# Mutating a nanobody against a response regulator

The target is a response regulator from Nitrososphaerota, possibly just one domain of it.

Target sequence: MINSRILLVDDDIQFLEATEYMLRYENYDVITAKNGEEAIKKYKESKPDIVLMDLKMPVMNGYEAFFKIKKENPDAKIVFTSAYTINNEEFEKAKKTGLFGLLTKPFDLNELNSIIESKN

Starting nanobody, numbered sequentially along the chain: QVQLVETGGGLVQAGGSLRLSCATSGFSIRYFSLGWYRQAPGKERELVASITSGGSTNYADSVKGRFTISRDNAKNTISLEMNSLKPDDTAVYYCNIILGRNRPLDNWGQGTQVTVSS

Backbone model:
Amino acid sequence: MINSRILLVDDDIQFLEATEYMLRYENYDVITAKNGEEAIKKYKESKPDIVLMDLKMPVMNGYEAFFKIKKENPDAKIVFTSAYTINNEEFEKAKKTGLFGLLTKPFDLNELNSIIESKN
Amino acid sequence: QVQLVETGGGLVQAGGSLRLSCATSGFSIRYFSLGWYRQAPGKERELVASITSGGSTNYADSVKGRFTISRDNAKNTISLEMNSLKPDDTAVYYCNIILGRNRPLDNWGQGTQVTVSS
């Protein structure tokens, strides 16, 4: 039985490769995307159980991707990842739109596992 | 492929010091917790020190105050500074990545032997 399906979105290739390897080792089904546009496409194709979305990315940032996915999929579970403390209008709007969580970089697999295993 | 290579072991007299190094390849360590384990003859492998991605450390009571774990994300290495060594510290020492649910990878390096003579 495959555990939860995770869409991992980040432009940091080393992060993607390492995290994908470790999550697959733990029997998660992992799909990766390198920007917001790719994330939207892969969300539609794979219907992941949770999305881990980096905010600062080229092509399309994480806020844009979040709102586009949520518009078509109101129940999507999307967690932002960020290296920065966030306090802006877009973040507040994302919270009101049903953002599932936030992980501040650097984080590790115990923090990630805790969010993935949350049923909220 | 993830690889873990431990170095720095050797023979030292009680009260002495050693510094162990763990070279990792196949991924960047900056996003993960790592730890040092040891296994004495006839005993189970035990975690002696750990360090989170953010740099927070934890130690087994038997080594607290004598051992210091550190990480160098740029070199993709972790280290264990061991001071005031005791014969009971004699073991093969291993590094590993700490996965979710605090599990190490099933893939271990060769380890490095530390022998502390009285």

All structures and binding outcomes here are computer predictions, not measurements.

1. The first step made two mutations in the nanobody's CDR1, F27L and F32M. Both phenylalanines had rested on the target's A18 and M22, and F32 also reached target L109. The variant's affinity was estimated to be higher than the starting design's, so it became the working design. M32 kept the target's A18 and M22, while L27 lay against its E17, A18 and Y21. Smaller hydrophobic side chains may have fitted this helix better, even though the binder's S33 and S53 lost hydrogen bonds.

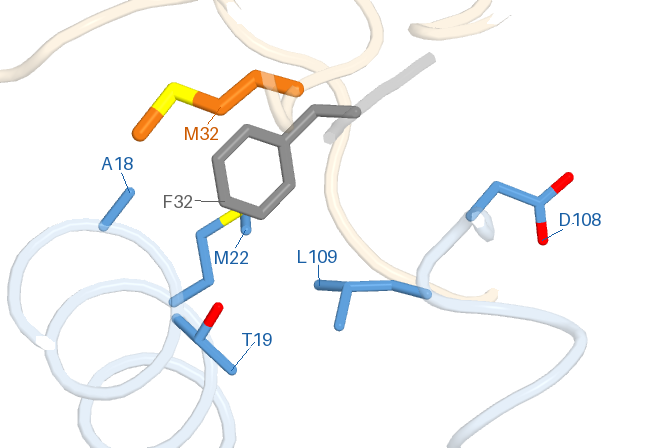
F32M near target A18, M22 and L109, with the old side chain gray, the new one orange and target residues blue. Dashes in these pictures mark polar contacts in a single prediction; some don't hold up in repeat predictions, and the text doesn't count them.

2. M32W and G54V enlarged the methionine on target A18 and M22 and a CDR2 glycine that grazed target P106. What they did, basically, was reduce predicted binding sharply. No reliable binding arrangement emerged. Tryptophan may have been too bulky, or valine may have strained the loop.

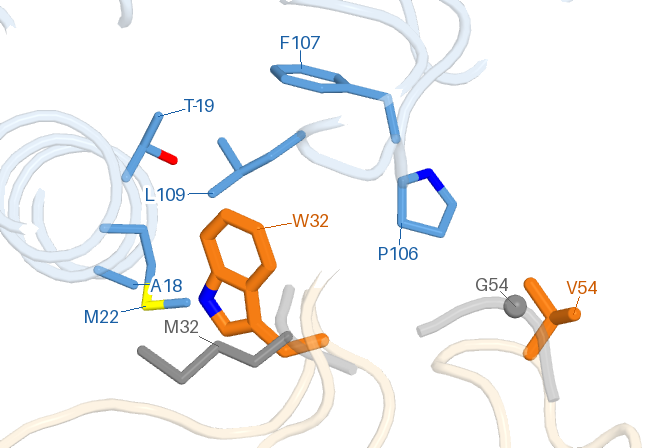
M32W and G54V with target A18, M22 and P106.

3. S53F put an aromatic ring on a CDR2 residue that had only brushed the target's P106 and F107. In a word, the prediction was: worse. The ring did settle against both residues, but the binder's D106 stopped packing against target Y25. The local gain may have disturbed the fit elsewhere.

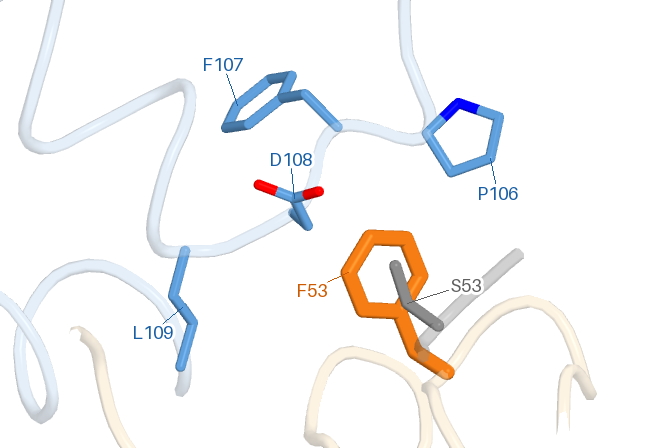
S53F beside target P106 and F107.

4. R103G removed a CDR3 arginine that formed a salt bridge with target E26. Predicted binding afterward: reduced, tentatively. Glycine made no lasting contact. The binder's N102 picked up a hydrogen bond to target E26, but that apparently could not replace the charge pair.

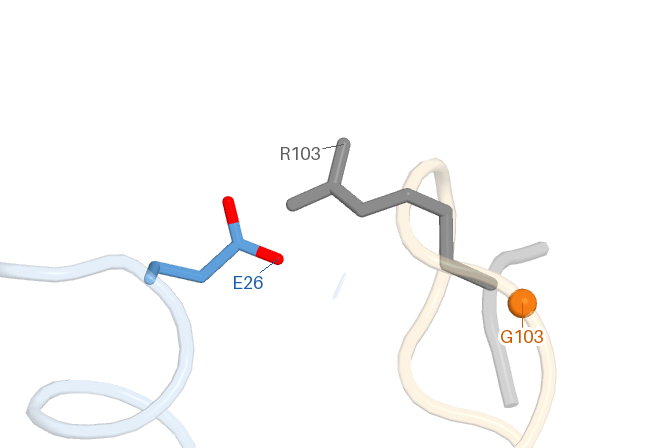
R103G and target E26.

5. Y31F and G54Y came next. The binder's Y31 had hydrogen-bonded to target D12 and leaned on target Q14 and F15, while its G54 skimmed target P106. Introducing the pair brought a steep decline in predicted binding, with no dependable pose. Phenylalanine lacks the hydroxyl for that hydrogen bond, but crowding at position 54 could equally have been responsible.

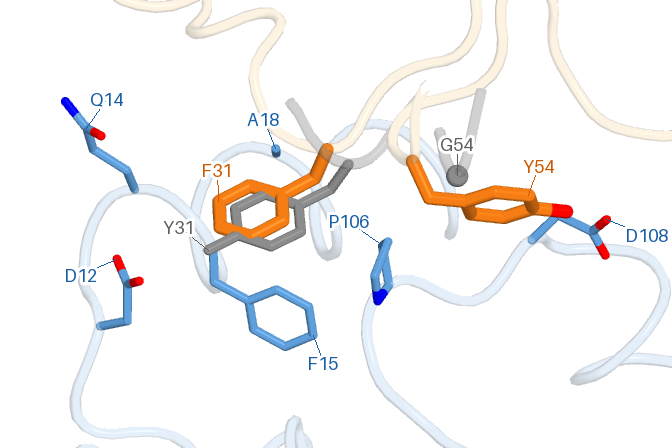
Y31F and G54Y with target D12, F15 and P106.

6. S28D and S53N replaced two serines, the first resting on target Q14 and the second just reaching target P106 and F107. With them, modelled binding came out weaker than for the working design. N53 gained a hydrogen bond to the backbone of target F107, but D28 made only glancing contact with target Q14 and A18. An acid may have been unwelcome near the target's acidic D12 and E17.

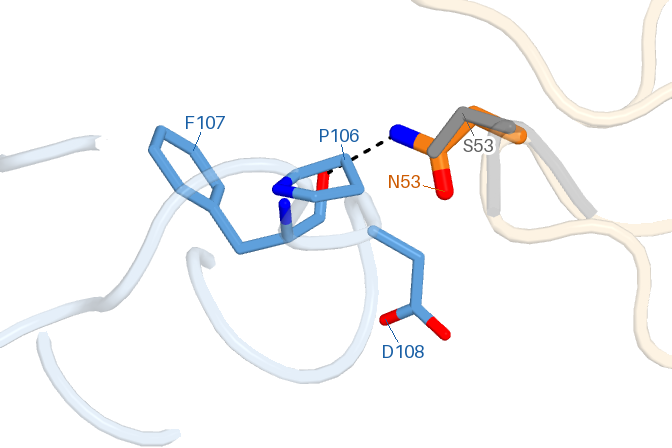
S53N beside target P106 and F107.

7. G100N and R101D changed neighbors in CDR3. G100 had a backbone hydrogen bond to target E26, and R101 had one to target N110, plus a salt bridge with target E117. The variant's affinity was estimated to be far lower than the working design's. It found no convincing pose, plausibly because aspartate brought negative charge to an acidic surface, though the asparagine may have contributed.

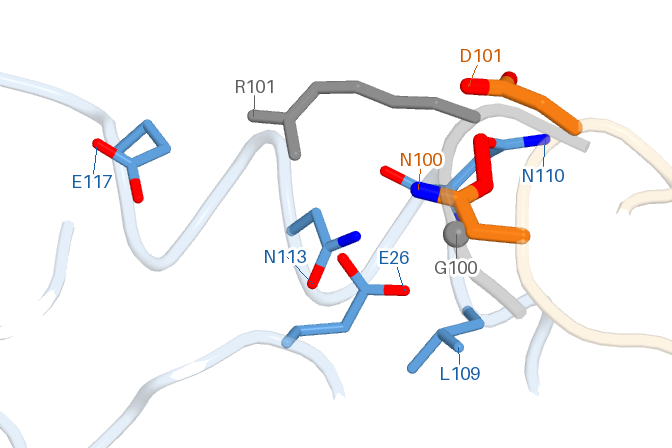
G100N and R101D with target E26, N110 and E117.

8. L27F restored the original phenylalanine where leucine touched the target's E17, A18 and Y21, and L105P replaced a CDR3 leucine lying on its Y21 and Y25. Their effect was essentially to cut predicted binding drastically, leaving the pose uncertain. The starting design had accommodated F27, so suspicion fell more on proline, which restricts the backbone and offers the tyrosines less hydrophobic surface.

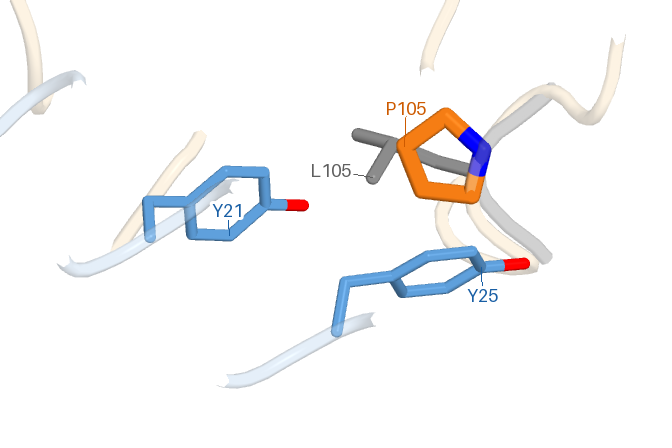
L105P beside target Y21 and Y25.

9. S28A trimmed the serine on target Q14, and G100S added a side chain to the glycine whose backbone bonded to target E26. Summed up in a word, the forecast was: better. This became the working design. A28 only grazed the target, whereas S100 kept the backbone bond, added hydrogen bonds to target E26 and N113, and nestled against target L109. The binder's R30 also paired with target D12. Serine's small polar side chain looked the likelier contributor, but neither mutation was tried alone.

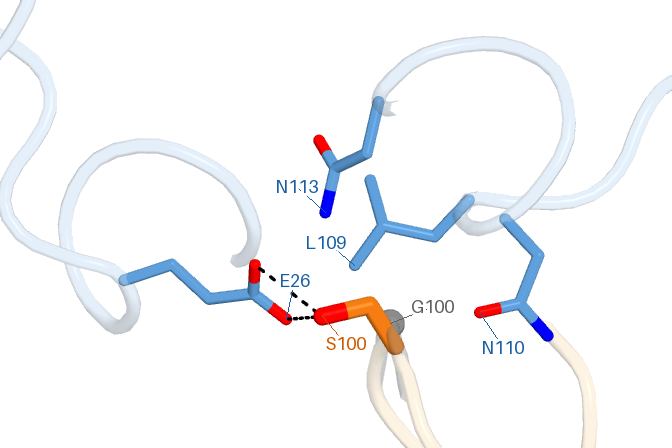
G100S among target E26, L109, N110 and N113.

10. R30W and Y31E altered both CDR1 partners of target D12: the arginine's salt bridge and the tyrosine's hydrogen bond. The tyrosine also covered target Q14, F15 and A18. Expected binding after the swap: much reduced. No trustworthy pose remained. Removing a positive charge and adding a negative one beside an aspartate probably hurt, as might losing the tyrosine ring.

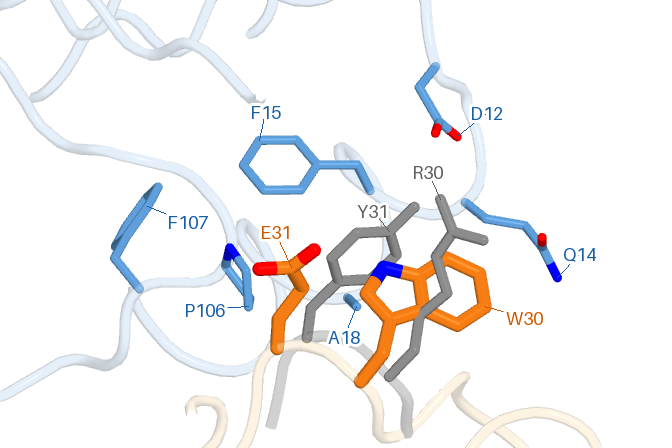
R30W and Y31E near target D12, Q14 and F15.

11. R101V replaced the CDR3 arginine that bonded through its backbone to target N110 and paired with target E117. Introducing it gave an improvement in predicted binding, and it joined the working design. Valine itself hardly touched the target, just brushing D108 there. However, the binder's L99 gained a backbone-to-backbone hydrogen bond with target L109, and its S100 now bonded to target N110. A better-seated loop seemed to outweigh the lost salt bridges to target E117 and, from the binder's R30, to target D12.

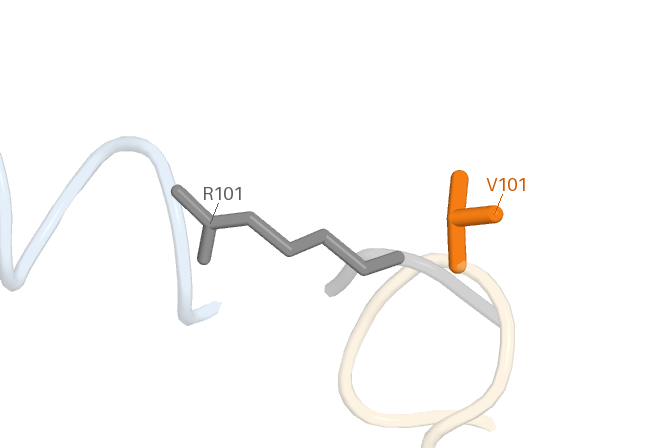
R101V with the old binder laid onto the new pose, and no target residue close enough to draw.

12. V101D put an acid in place of that valine, at the fringe of target D108. With it, computed binding came out far weaker than for the working design. There was no credible pose, and repulsion from the target's aspartate was a likely cause. This also suggested that D101 alone could have accounted for step 7.

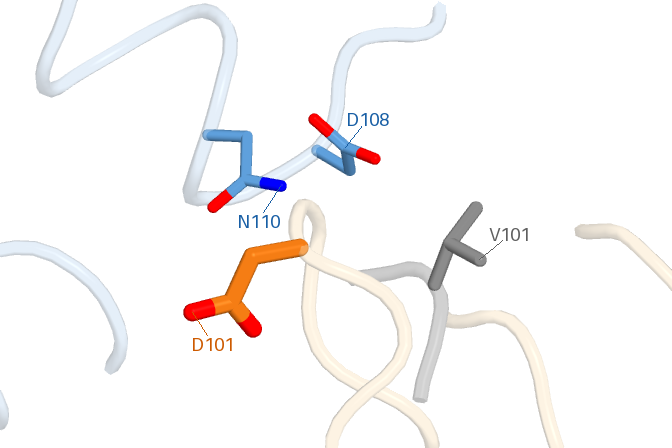
V101D laid onto the earlier design's pose, near target D108 and N110.

13. S100T added a methyl group to the serine that sat against target D108 and bonded to target N110, while R103F replaced the salt-bridge partner of target E26. The variant's estimated affinity was far below the working design's, and its placement was unresolved. Losing the charge pair fitted step 4, though a branched residue may also have crowded position 100.

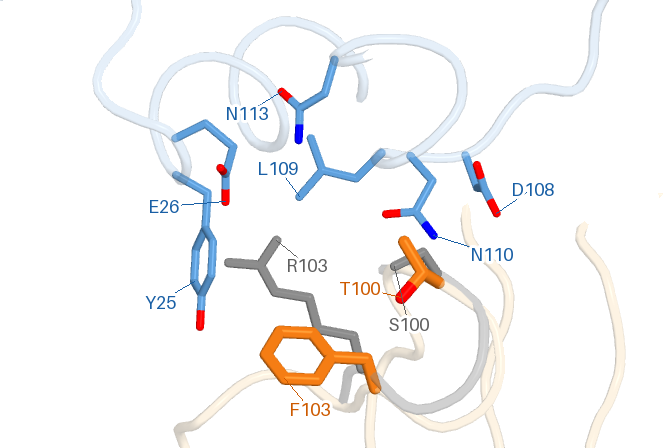
S100T and R103F laid onto the earlier design's pose, with target E26, D108 and N110.

14. Y31I replaced the tyrosine on target D12, Q14 and F15, and S100R the serine on target D108 and N110. What the pair did was lower predicted binding greatly. I31 touched the target's F15, A18, T19 and M22, and R100 formed a salt bridge with its E26. Those gains apparently could not offset the lost hydrogen bonds to target D12, N110 and L109, the last from the binder's L99 backbone.

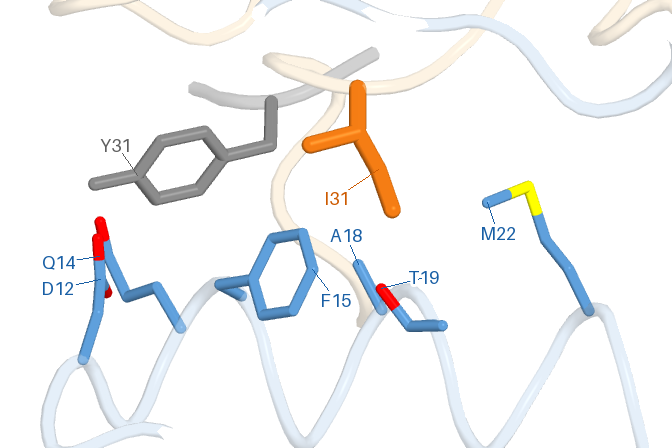
Y31I with target D12, F15, A18 and M22.

15. L99I and D106E were conservative CDR3 swaps. L99 had touched target Y25 and L109, sharing a backbone bond with the latter, and the binder's D106 held target Y25 through two hydrogen bonds. The one-word prediction: worse. I99 lay against target M22, Y25 and E26 but lost target L109, E106 kept only its backbone bond, and the binder's S100 let go of target N110. Side-chain shape and length seemed to matter even with the chemistry preserved.

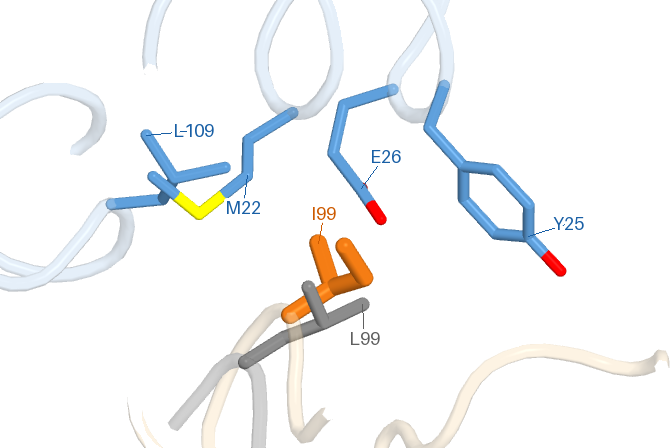
L99I among target M22, Y25, E26 and L109.

16. V101T swapped a methyl for a hydroxyl on the valine that grazed target D108. Modelled binding after the mutation: sharply reduced. Threonine only skimmed target N110, and the binder's L99 lost both its packing and its backbone bond with target L109. Valine may have favored a loop shape that the polar alternatives did not, although position 101's own contacts could not explain so large a drop.

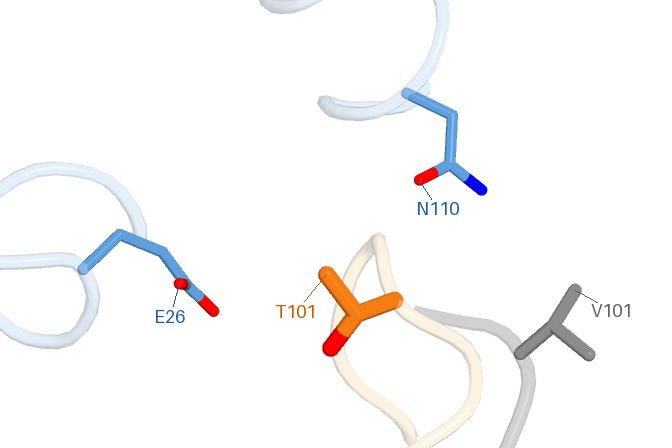
V101T with the old binder laid onto the new pose, near target E26 and N110.

17. S53P replaced a serine in faint contact with target P106, and S100G removed the side chain that met target D108 and N110. Introducing both produced a decline in expected binding. Proline packed against target P106 and the binder's R30 regained its salt bridge to target D12, but G100 barely reached the target. The missing hydrogen bond to target N110 was a plausible cause, though proline could have shared the blame.

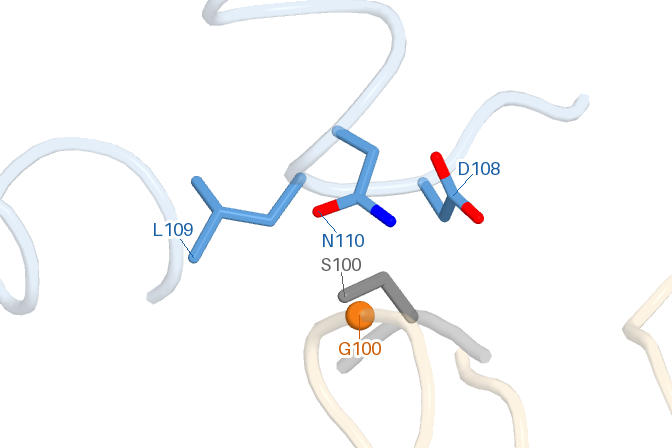
S100G near target D108, L109 and N110.

18. R103E reversed the charge of the arginine paired with target E26. With it, predicted binding came out weaker than for the working design. Two glutamates now sat close together, and the binder lost hydrogen bonds from S100 to target N110 and from D106 to target Y25. Repulsion probably unsettled the loop.

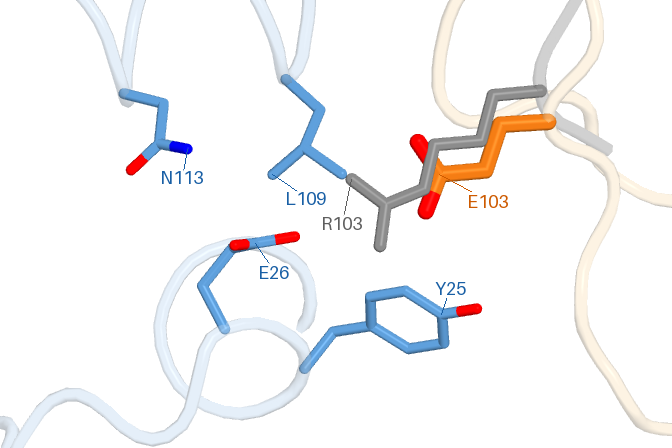
R103E near target Y25 and E26.

19. L99F enlarged the leucine on target Y25 and L109, and D106S shortened the aspartate bonded twice to target Y25. This variant's affinity was estimated to be much lower than the working design's. F99 kept leucine's contacts and added target Y21 and M22, but S106 retained only the backbone bond, and the binder's S100 lost its bond to target N110. As in step 15, extra packing apparently did not compensate for missing hydrogen bonds.

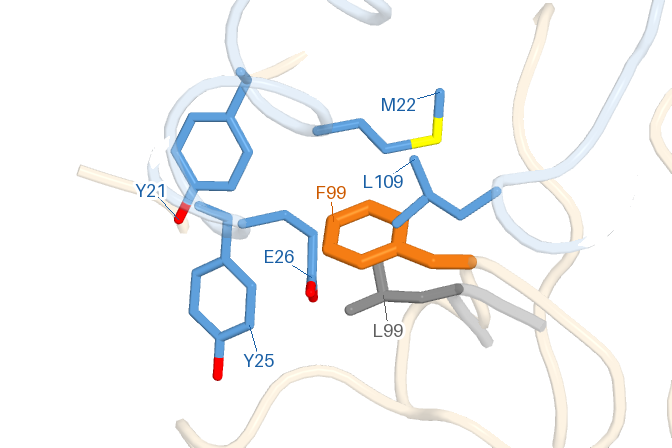
L99F among target Y21, M22, Y25 and L109.

The best design overall came from step 11 and carried F27L, S28A, F32M, G100S and R101V. It was predicted to bind far better than the starting nanobody, with moderate confidence in its modelled interface.

Final sequence: QVQLVETGGGLVQAGGSLRLSCATSGLAIRYMSLGWYRQAPGKERELVASITSGGSTNYADSVKGRFTISRDNAKNTISLEMNSLKPDDTAVYYCNIILSVNRPLDNWGQGTQVTVSS

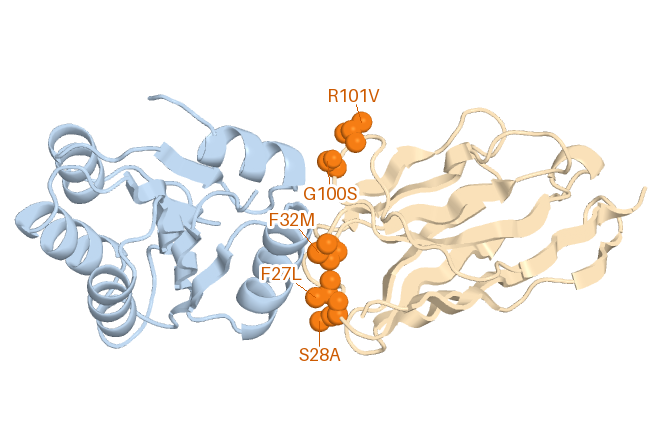
The final complex, with the target pale blue, the binder pale orange and the mutated side chains as orange spheres.

For this target, the predictions favor an interface carried by CDR1 and CDR3. In CDR1, that means medium-sized hydrophobic residues, L27 on target Y21 and M32 on target A18 and M22, with Y31 covering target F15 and hydrogen-bonding to target D12. In CDR3, they favor L99 against target Y25 and L109, a small hydroxyl at 100 for target N110, valine at 101 and a positive charge at 103 facing target E26. The binder's L105 and D106 complete the hold on the target's tyrosines through packing and hydrogen bonds. Many of these preferences rest on paired mutations, so they are less certain than those at 101 and 103.

The predictions argue against acids near the target's D12, E26 and D108, against even a modestly polar threonine at 101, and against trading CDR3's hydrogen bonds for more packing. No variant that enlarged CDR2 positions 53 or 54 came out ahead.